User: The target is ribosomal-protein-alanine N-acetyltransferase from Eubacteriales.

Target sequence: MRRYTMKERRETETIFCNGCGKEIKIKDGVIREGLISVEKRWGYFSNKDNEVHRFDLCEECYDRMVSQFVIPVEKENEV

Starting antibody Fv: VH: QVQLVQSGAEVKKPGASVKVSCKASGYTLTKYVIHWVRQAPGQGLEWMGEILPLNDKTNYNEKFKSRVTMTRDTSTSTVYMELSSLRSEDTAVYYCAREEFMIGLVLWGQGTTVTVSS VL: DIQMTQSPSSLSASVGDRVTITCRASQGIFRLLAWYQQKPGKAPKLLIYSADSLQTGVPSRFSGSGSGTDFTFTISSLQPEDIATYYCQQSKGFLVTFGQGTKLEIK

Backbone model:
């Protein structure tokens, strides 16, 4: 969940994790912790056609969600 | 069957430590967060902390943070709670409980009675 | 820390009565509130999660409502087996707090 301020354009003021309700750390306009942000535009073949869903999860909520997947997430090291 | 089985009752002296075990059976330990909750005689429930066994991430109640350690052993499907510098007010039943993501504490252990007396 | 104030601390009611217990958070917790039932000598049992969602296998006479700071737990028609202590629990930000409990007795 996000709250916004208005300047010349809408800017994110605060971010709350949709999973646990914690406030995401932002300092000097920079997100200071791990975060997954989702925007899903649902289409014709969905029961949610014409809907756009948005949410944010902190890293701990992400870890808890994926730990329960039947098929684990694929992981690759880029370095 | 899916269950959490805790270690047996303990009697300790003030200043000692206690380590309570919580063995998961019927499911994969690393998939779920385990919480520890205690209850002193005649008192309410008190949350102590939690651990995600997948990555060892812990969150502790500030009241206990200096004295509590939660660990896991994935090879034995067991989590542990260790409380040090015991005092008489630490006398309680200690529960482990499994969190269902976005729901709550659904699966509970049977409880472990810890008695701290001189 | 977020403190949970539960009211009343005890109550006595007759079979068939509507029972209401309230819980107030010291700050907003969205809908991150659960209700537990505990019978003597037993581990707690989850009844309601996300303020108003009924846990699987829980009778429909149990319900919850509220958001933000003020929450209500209701038993629509009290049954003899509902003798227990009831706890609210908040979980915002992975720091869990229980209310002090409400002991429910049957007259």
């Amino acid at each position: 969940m996000r709250r916004y301020t208005m300047k010349e354009r809408r800017e994110t003021e605060t971010i709350f994790c949709n999973g646990c309700g914690k406030e995401i750390k932002i300092k000097d306009g920079v997100i200071r912790e791990g975060l997954i942000s989702v925007e899903k535009r649902w289409g014709y073949f969905s029961n949610k056609d014409n809907e756009v869903h948005r949410f944010d999860l902190c890293e701990e909520c992400y870890d808890r969600m994926v730990s329960q997947f039947v098929i684990p997430v694929e992981k690759e090291n880029e370095v | 069957q899916v269950q959490l089985v805790q270690s047996g009752a303990e009697v300790k002296k003030p200043g000692a430590s206690v380590k309570v075990s919580c063995k998961a059976s019927g499911y994969t330990l690393t998939k779920y967060v385990i919480h520890w909750v205690r209850q002193a005689p005649g008192q309410g429930l008190e949350w102590m902390g939690e651990i995600l066994p997948l990555n060892d991430k812990t969150n502790y109640n500030e009241k206990f943070k200096s004295r509590v350690t939660m660990t896991r052993d994935t090879s034995t499907s067991t989590v542990y709670m260790e409380l040090s510098s015991l005092r008489s007010e630490d006398t309680a039943v200690y529960y482990c409980a499994r969190e269902e993501f976005m729901i709550g504490l659904v699966l509970w252990g049977q409880g472990t009675t810890v008695t701290v007396s001189s | 820390d977020i403190q949970m104030t539960q009211s009343p601390s005890s109550l006595s009611a007759s079979v068939g009565d509507r029972v209401t217990i309230t819980c107030r958070a010291s700050q907003g917790i969205f809908r991150l509130l659960a209700w537990y039932q505990q019978k003597p000598g037993k581990a707690p049992k989850l009844l309601i999660y996300s303020a108003d969602s009924l846990q699987t296998g829980v009778p429909s006479r149990f319900s919850g409502s509220g958001s933000g700071t003020d929450f209500t737990f209701t038993i629509s028609s009290l049954q003899p087996e509902d003798i227990a202590t009831y706890y609210c629990q908040q979980s915002k930000g992975f720091l869990v707090t229980f209310g002090q409990g409400t002991k429910l007795e049957i007259k």

Model: All structures and binding effects discussed here are predicted by computation, and none is measured.

User: With each chain numbered sequentially, the first design changes VH tyrosine 32 to leucine and VH asparagine 59 to leucine. What happens?

Model: Predicted affinity holds about level, so the starting design remains the incumbent. VH Tyr32 in CDR-H1 rests against target Gln68, and VH Asn59 in CDR-H2 hydrogen-bonds to target Glu60. Neither leucine keeps a steady contact, which suggests these interactions are dispensable.

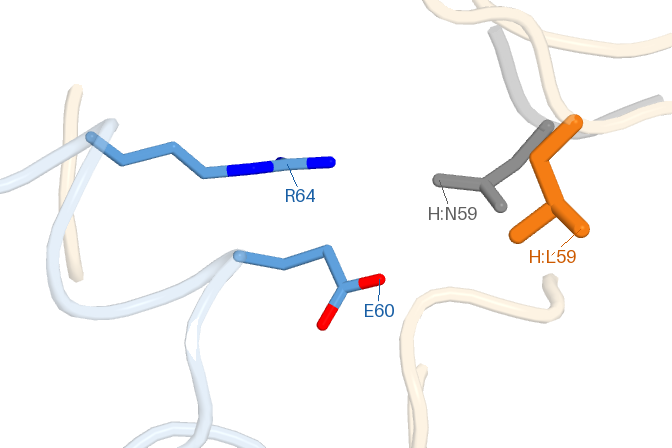
VH asparagine 59 to leucine near target Glu60 and Arg64, with the old side chain gray, the new one orange and target residues blue. In every panel, a dashed line is a polar contact in that particular model; some don't hold up in repeat predictions, and the text doesn't count them.

User: What about VL phenylalanine 94 to histidine, in CDR-L3?

Model: This design is predicted to bind better and becomes the incumbent. Histidine keeps phenylalanine's packing against target Cys20, Glu60, Cys61 and Arg64, gives up target Cys58, and adds a hydrogen bond to that arginine. A smaller side chain may fit this partly charged site more comfortably.

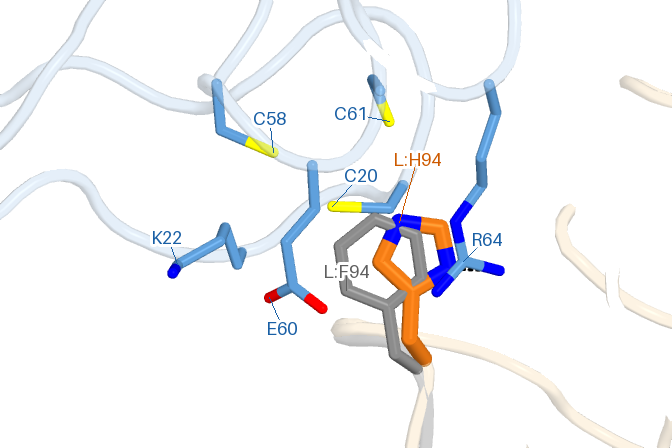
VL phenylalanine 94 to histidine among target Cys20, Cys58, Glu60, Cys61 and Arg64.

User: And VL phenylalanine 30 to tyrosine, with VL histidine 94 back to phenylalanine?

Model: The calculation disfavors the pair. In CDR-L1, VL Phe30 touches target Met1, Phe16 and Gly21, whereas tyrosine reaches only the glycine. The reversion also removes the hydrogen bond to target Arg64 and undoes the previous gain, so tyrosine's own cost is uncertain.

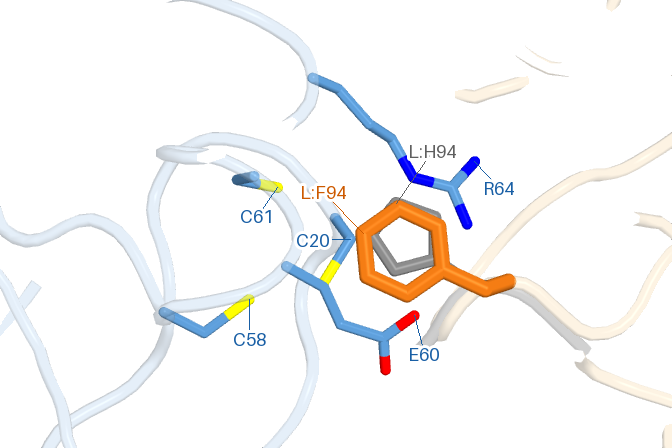
VL histidine 94 to phenylalanine beside target Cys20, Cys58, Glu60, Cys61 and Arg64.

User: How does VH methionine 102 to phenylalanine fare, in CDR-H3?

Model: Predicted binding is essentially unchanged, and the incumbent stays. Both side chains lie against target Gly19, so the ring finds no additional partner.

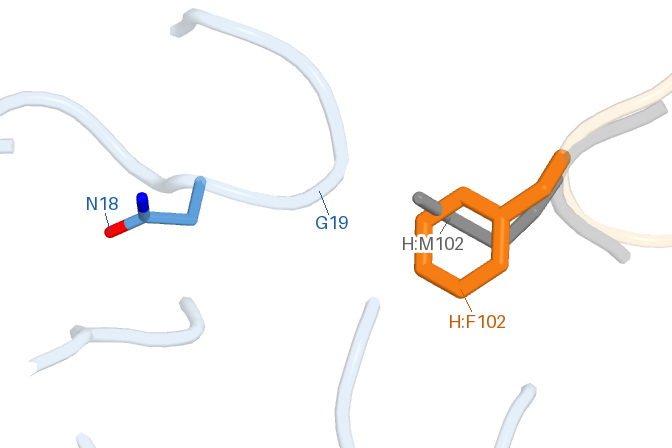
VH methionine 102 to phenylalanine near target Asn18 and Gly19.

User: What follows from VH threonine 30 to arginine plus VL lysine 92 to leucine?

Model: The calculation shows no clear preference, so neither is kept. VH Thr30 in CDR-H1 only grazes target Ser67, and arginine makes no lasting contact. In CDR-L3, leucine meets target Gly21 just as lysine does, suggesting that this contact needs no charge.

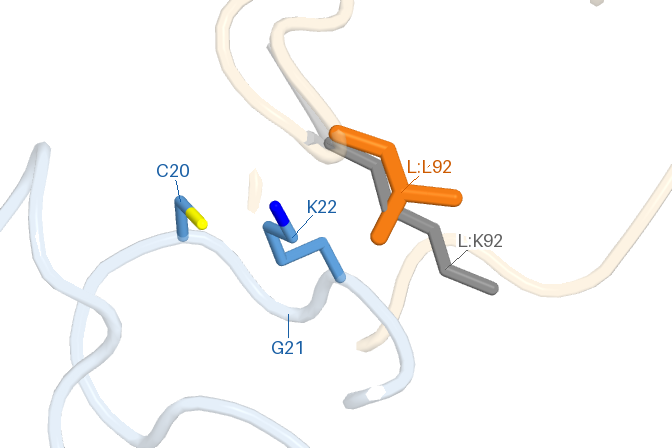
VL lysine 92 to leucine alongside target Cys20, Gly21 and Lys22.

User: Take VH tyrosine 32 to phenylalanine with VL glycine 93 to tryptophan. What is the result?

Model: Predicted affinity decreases, and the incumbent stands. Phenylalanine still touches target Gln68. Tryptophan preserves glycine's backbone hydrogen bond with target Cys20, adds one to the backbone of target Gly21, and reaches target Lys22 and Glu23. Elsewhere, VH Lys57 loses target Glu60. These mostly added contacts do not explain the decline, though the loop may accommodate glycine more easily.

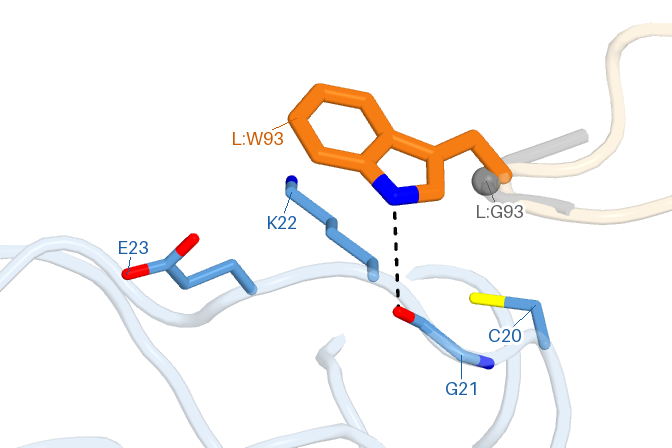
VL glycine 93 to tryptophan beside target Cys20, Gly21, Lys22 and Glu23.

User: What does VH threonine 30 to valine do?

Model: It leaves predicted affinity about where it is and is not adopted. Threonine's faint touch on target Ser67 disappears. Nearby, the VH Lys31 backbone gains a hydrogen bond to target Gln68 while VH Asn55 loses one to target Asp63, shifts that may offset each other.

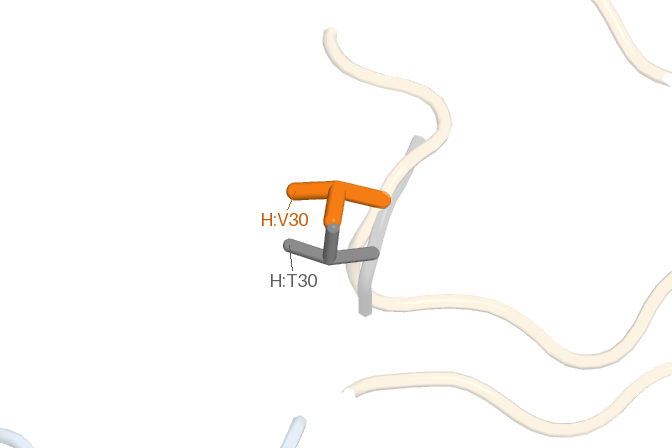
VH threonine 30 to valine, with no target residue close enough to be drawn.

User: And VL histidine 94 to leucine?

Model: This design is predicted to bind about equally well, so histidine stays. Leucine retains packing against target Cys20, Glu60 and Arg64, but lacks the hydrogen bond and the contact with target Cys61. Histidine's advantage over phenylalanine may therefore owe more to size or shape than to hydrogen bonding.

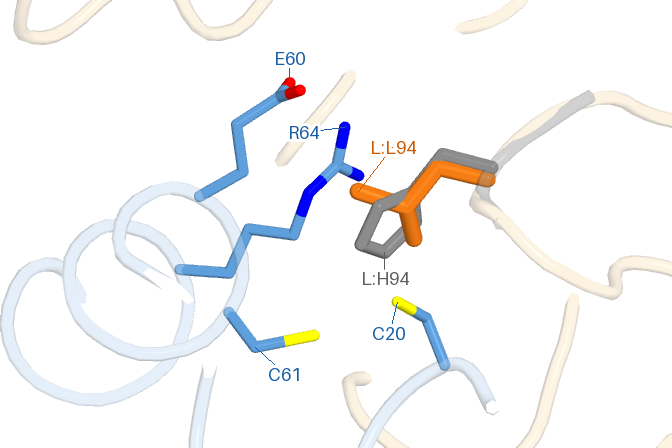
VL histidine 94 to leucine among target Cys20, Glu60, Cys61 and Arg64.

User: What about VH phenylalanine 101 to tyrosine, in CDR-H3?

Model: The calculation treats it as neutral, and phenylalanine remains. Either ring sits against target Arg64 and Met65. Tyrosine also reaches target Gln68, with no evident benefit.

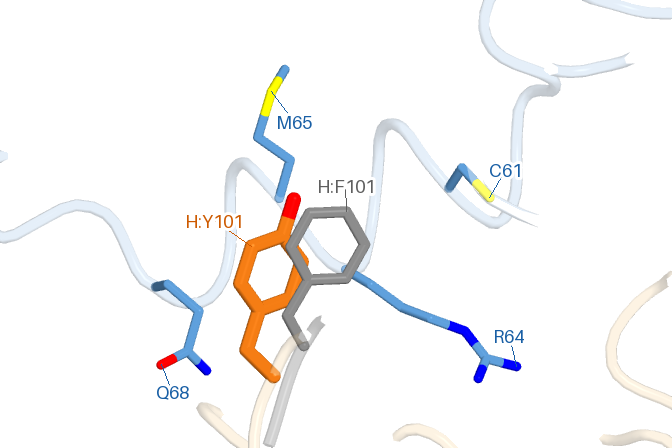
VH phenylalanine 101 to tyrosine near target Cys61, Arg64, Met65 and Gln68.

User: In CDR-H2, how do VH glutamate 50 to tyrosine and VH leucine 52 to phenylalanine fare together?

Model: They are predicted to boost binding, and both enter the incumbent. VH Glu50 forms a salt bridge with target Arg64 but sits near the like-charged target Glu60. Tyrosine gives up the bridge and hydrogen-bonds to that glutamate, while VH Asn59 loses its own bond there. VH Phe52 covers target Asp63 and Arg64, where leucine touches only the aspartate. VH Lys31 and Tyr32 also gain hydrogen bonds to target Gln68. Relieved repulsion and broader packing are plausible causes, but neither substitution can be credited alone.

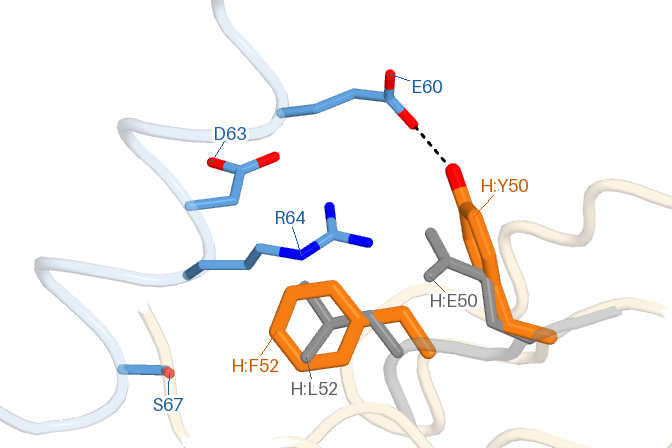
VH glutamate 50 to tyrosine and VH leucine 52 to phenylalanine, with target Glu60, Asp63, Arg64 and Ser67.

User: What happens with VL phenylalanine 30 to tyrosine and VL histidine 94 to glutamine?

Model: The design is predicted to bind worse and is set aside. Tyrosine again loses target Met1 and Phe16, and glutamine lacks histidine's contact with target Cys61. A hydroxyl may suit that nonpolar methionine and phenylalanine patch poorly, although neither design with VL Tyr30 isolates its effect.

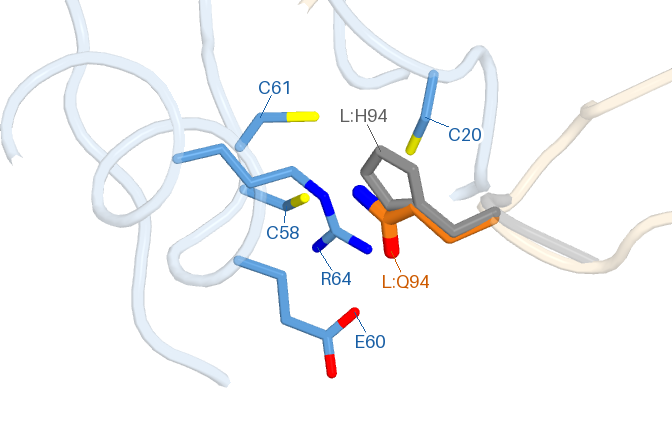
VL histidine 94 to glutamine beside target Cys20, Cys58, Glu60, Cys61 and Arg64.

User: And VH valine 33 to leucine with VH tyrosine 50 to isoleucine?

Model: Predicted affinity decreases sharply, so the incumbent holds. Leucine in CDR-H1 touches target Arg64 as valine does, but isoleucine cannot supply tyrosine's hydrogen bond to target Glu60 and makes no stable contact. VH Phe52 also loses target Asp63. The missing tyrosine, crowding by leucine, or both could be responsible.

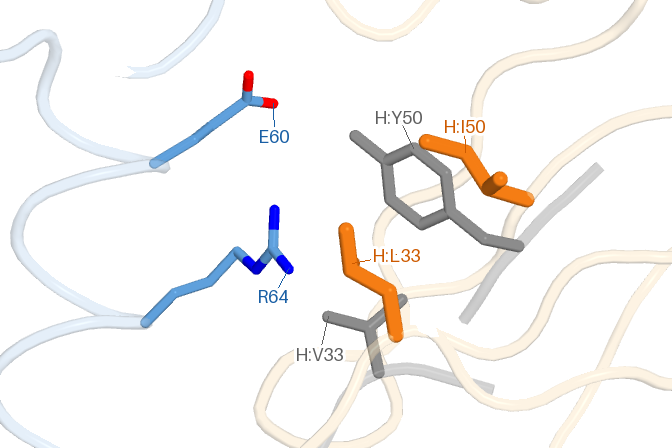
VH valine 33 to leucine and VH tyrosine 50 to isoleucine, with target Glu60 and Arg64.

User: What does VH tyrosine 32 to valine do?

Model: Predicted binding scarcely moves, and tyrosine stays. Valine gives up both the packing and the hydrogen bond with target Gln68, again suggesting that this contact contributes little.

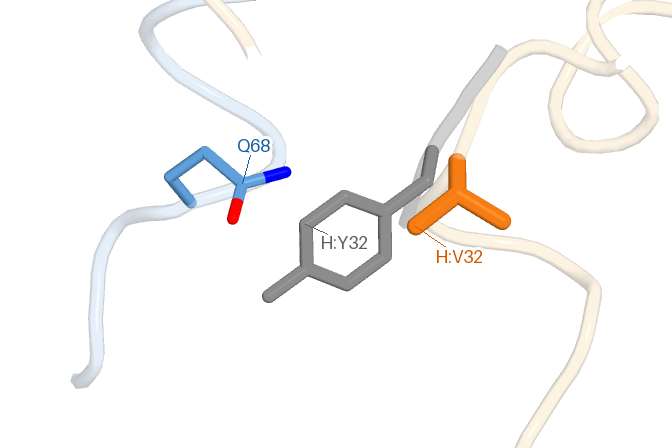
VH tyrosine 32 to valine near target Gln68.

User: How about VH methionine 102 to leucine with VL serine 91 to histidine?

Model: The calculation favors this design, which becomes the incumbent. Leucine lies against target Gly19 as methionine does, and histidine in CDR-L3 only brushes target Cys20, like serine. The contacts do not explain the gain or show which substitution matters.

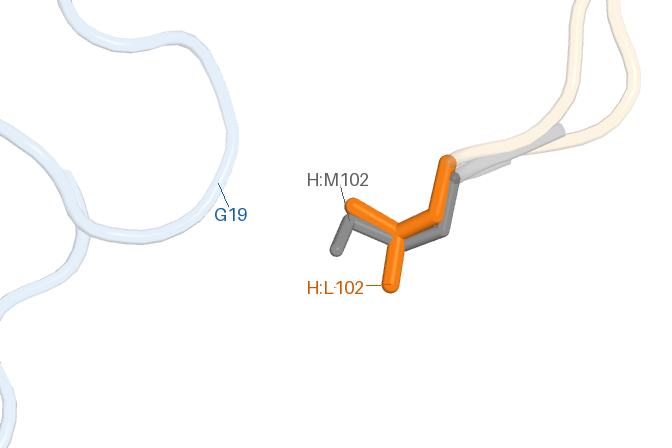
VH methionine 102 to leucine beside target Gly19.

User: And VH glutamate 99 to leucine, in CDR-H3?

Model: It is predicted to diminish binding greatly, so glutamate stays. VH Glu99 packs against target Arg64 and forms a salt bridge with it, which leucine cannot do. The variant has no reliably modelled placement on the target, so its contacts are unknown, but leaving the arginine without a countercharge is a likely cause.

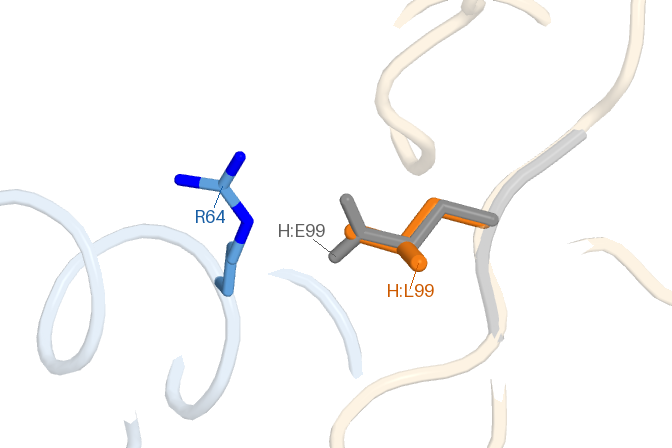
VH glutamate 99 to leucine near target Arg64, with the variant overlaid on the incumbent's pose.

User: Which design is best overall, and what does this target want from a binder?

Model: The best design is: VH: QVQLVQSGAEVKKPGASVKVSCKASGYTLTKYVIHWVRQAPGQGLEWMGYIFPLNDKTNYNEKFKSRVTMTRDTSTSTVYMELSSLRSEDTAVYYCAREEFLIGLVLWGQGTTVTVSS VL: DIQMTQSPSSLSASVGDRVTITCRASQGIFRLLAWYQQKPGKAPKLLIYSADSLQTGVPSRFSGSGSGTDFTFTISSLQPEDIATYYCQQHKGHLVTFGQGTKLEIK

It carries VH Tyr50, Phe52 and Leu102 with VL His91 and His94. It is predicted to bind far better than the start, and its interface is modelled with confidence.

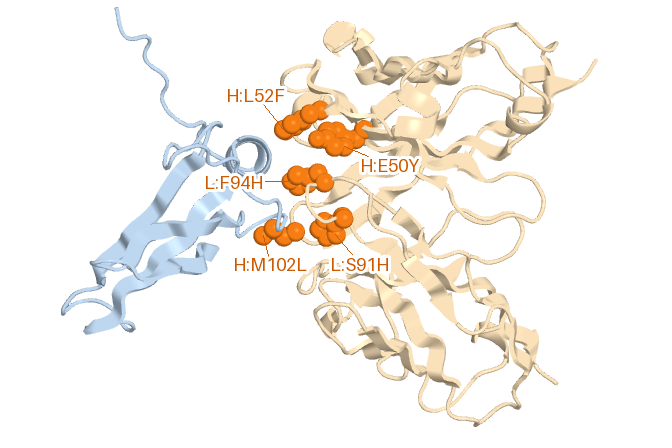
The final complex, with the target pale blue, the binder pale orange and side chains that differ from the start as orange spheres.

The predictions favor a binder that surrounds Arg64 on the target's helix, with an acidic partner at VH Glu99 and packing from VH Val33, Phe52 and Phe101. Beside target Glu60 and Asp63, they prefer the aromatic pair VH Tyr50 and Phe52 to glutamate and leucine.

Along the target loop from Gly19 to Gly21, they favor histidine or leucine at VL 94, and VH Leu102 together with VL His91. VL Gly93 supplies a backbone hydrogen bond there, while VL Phe30 covers the neighboring nonpolar patch. VH positions 30, 32 and 59 and VL 92 appear tolerant.

Above all, the predictions argue against losing the charge at VH 99 or combining VH Leu33 with VH Ile50. VL Tyr30 and VL Trp93 also warrant caution, though each is disfavored only in combination with another substitution and is never tested alone.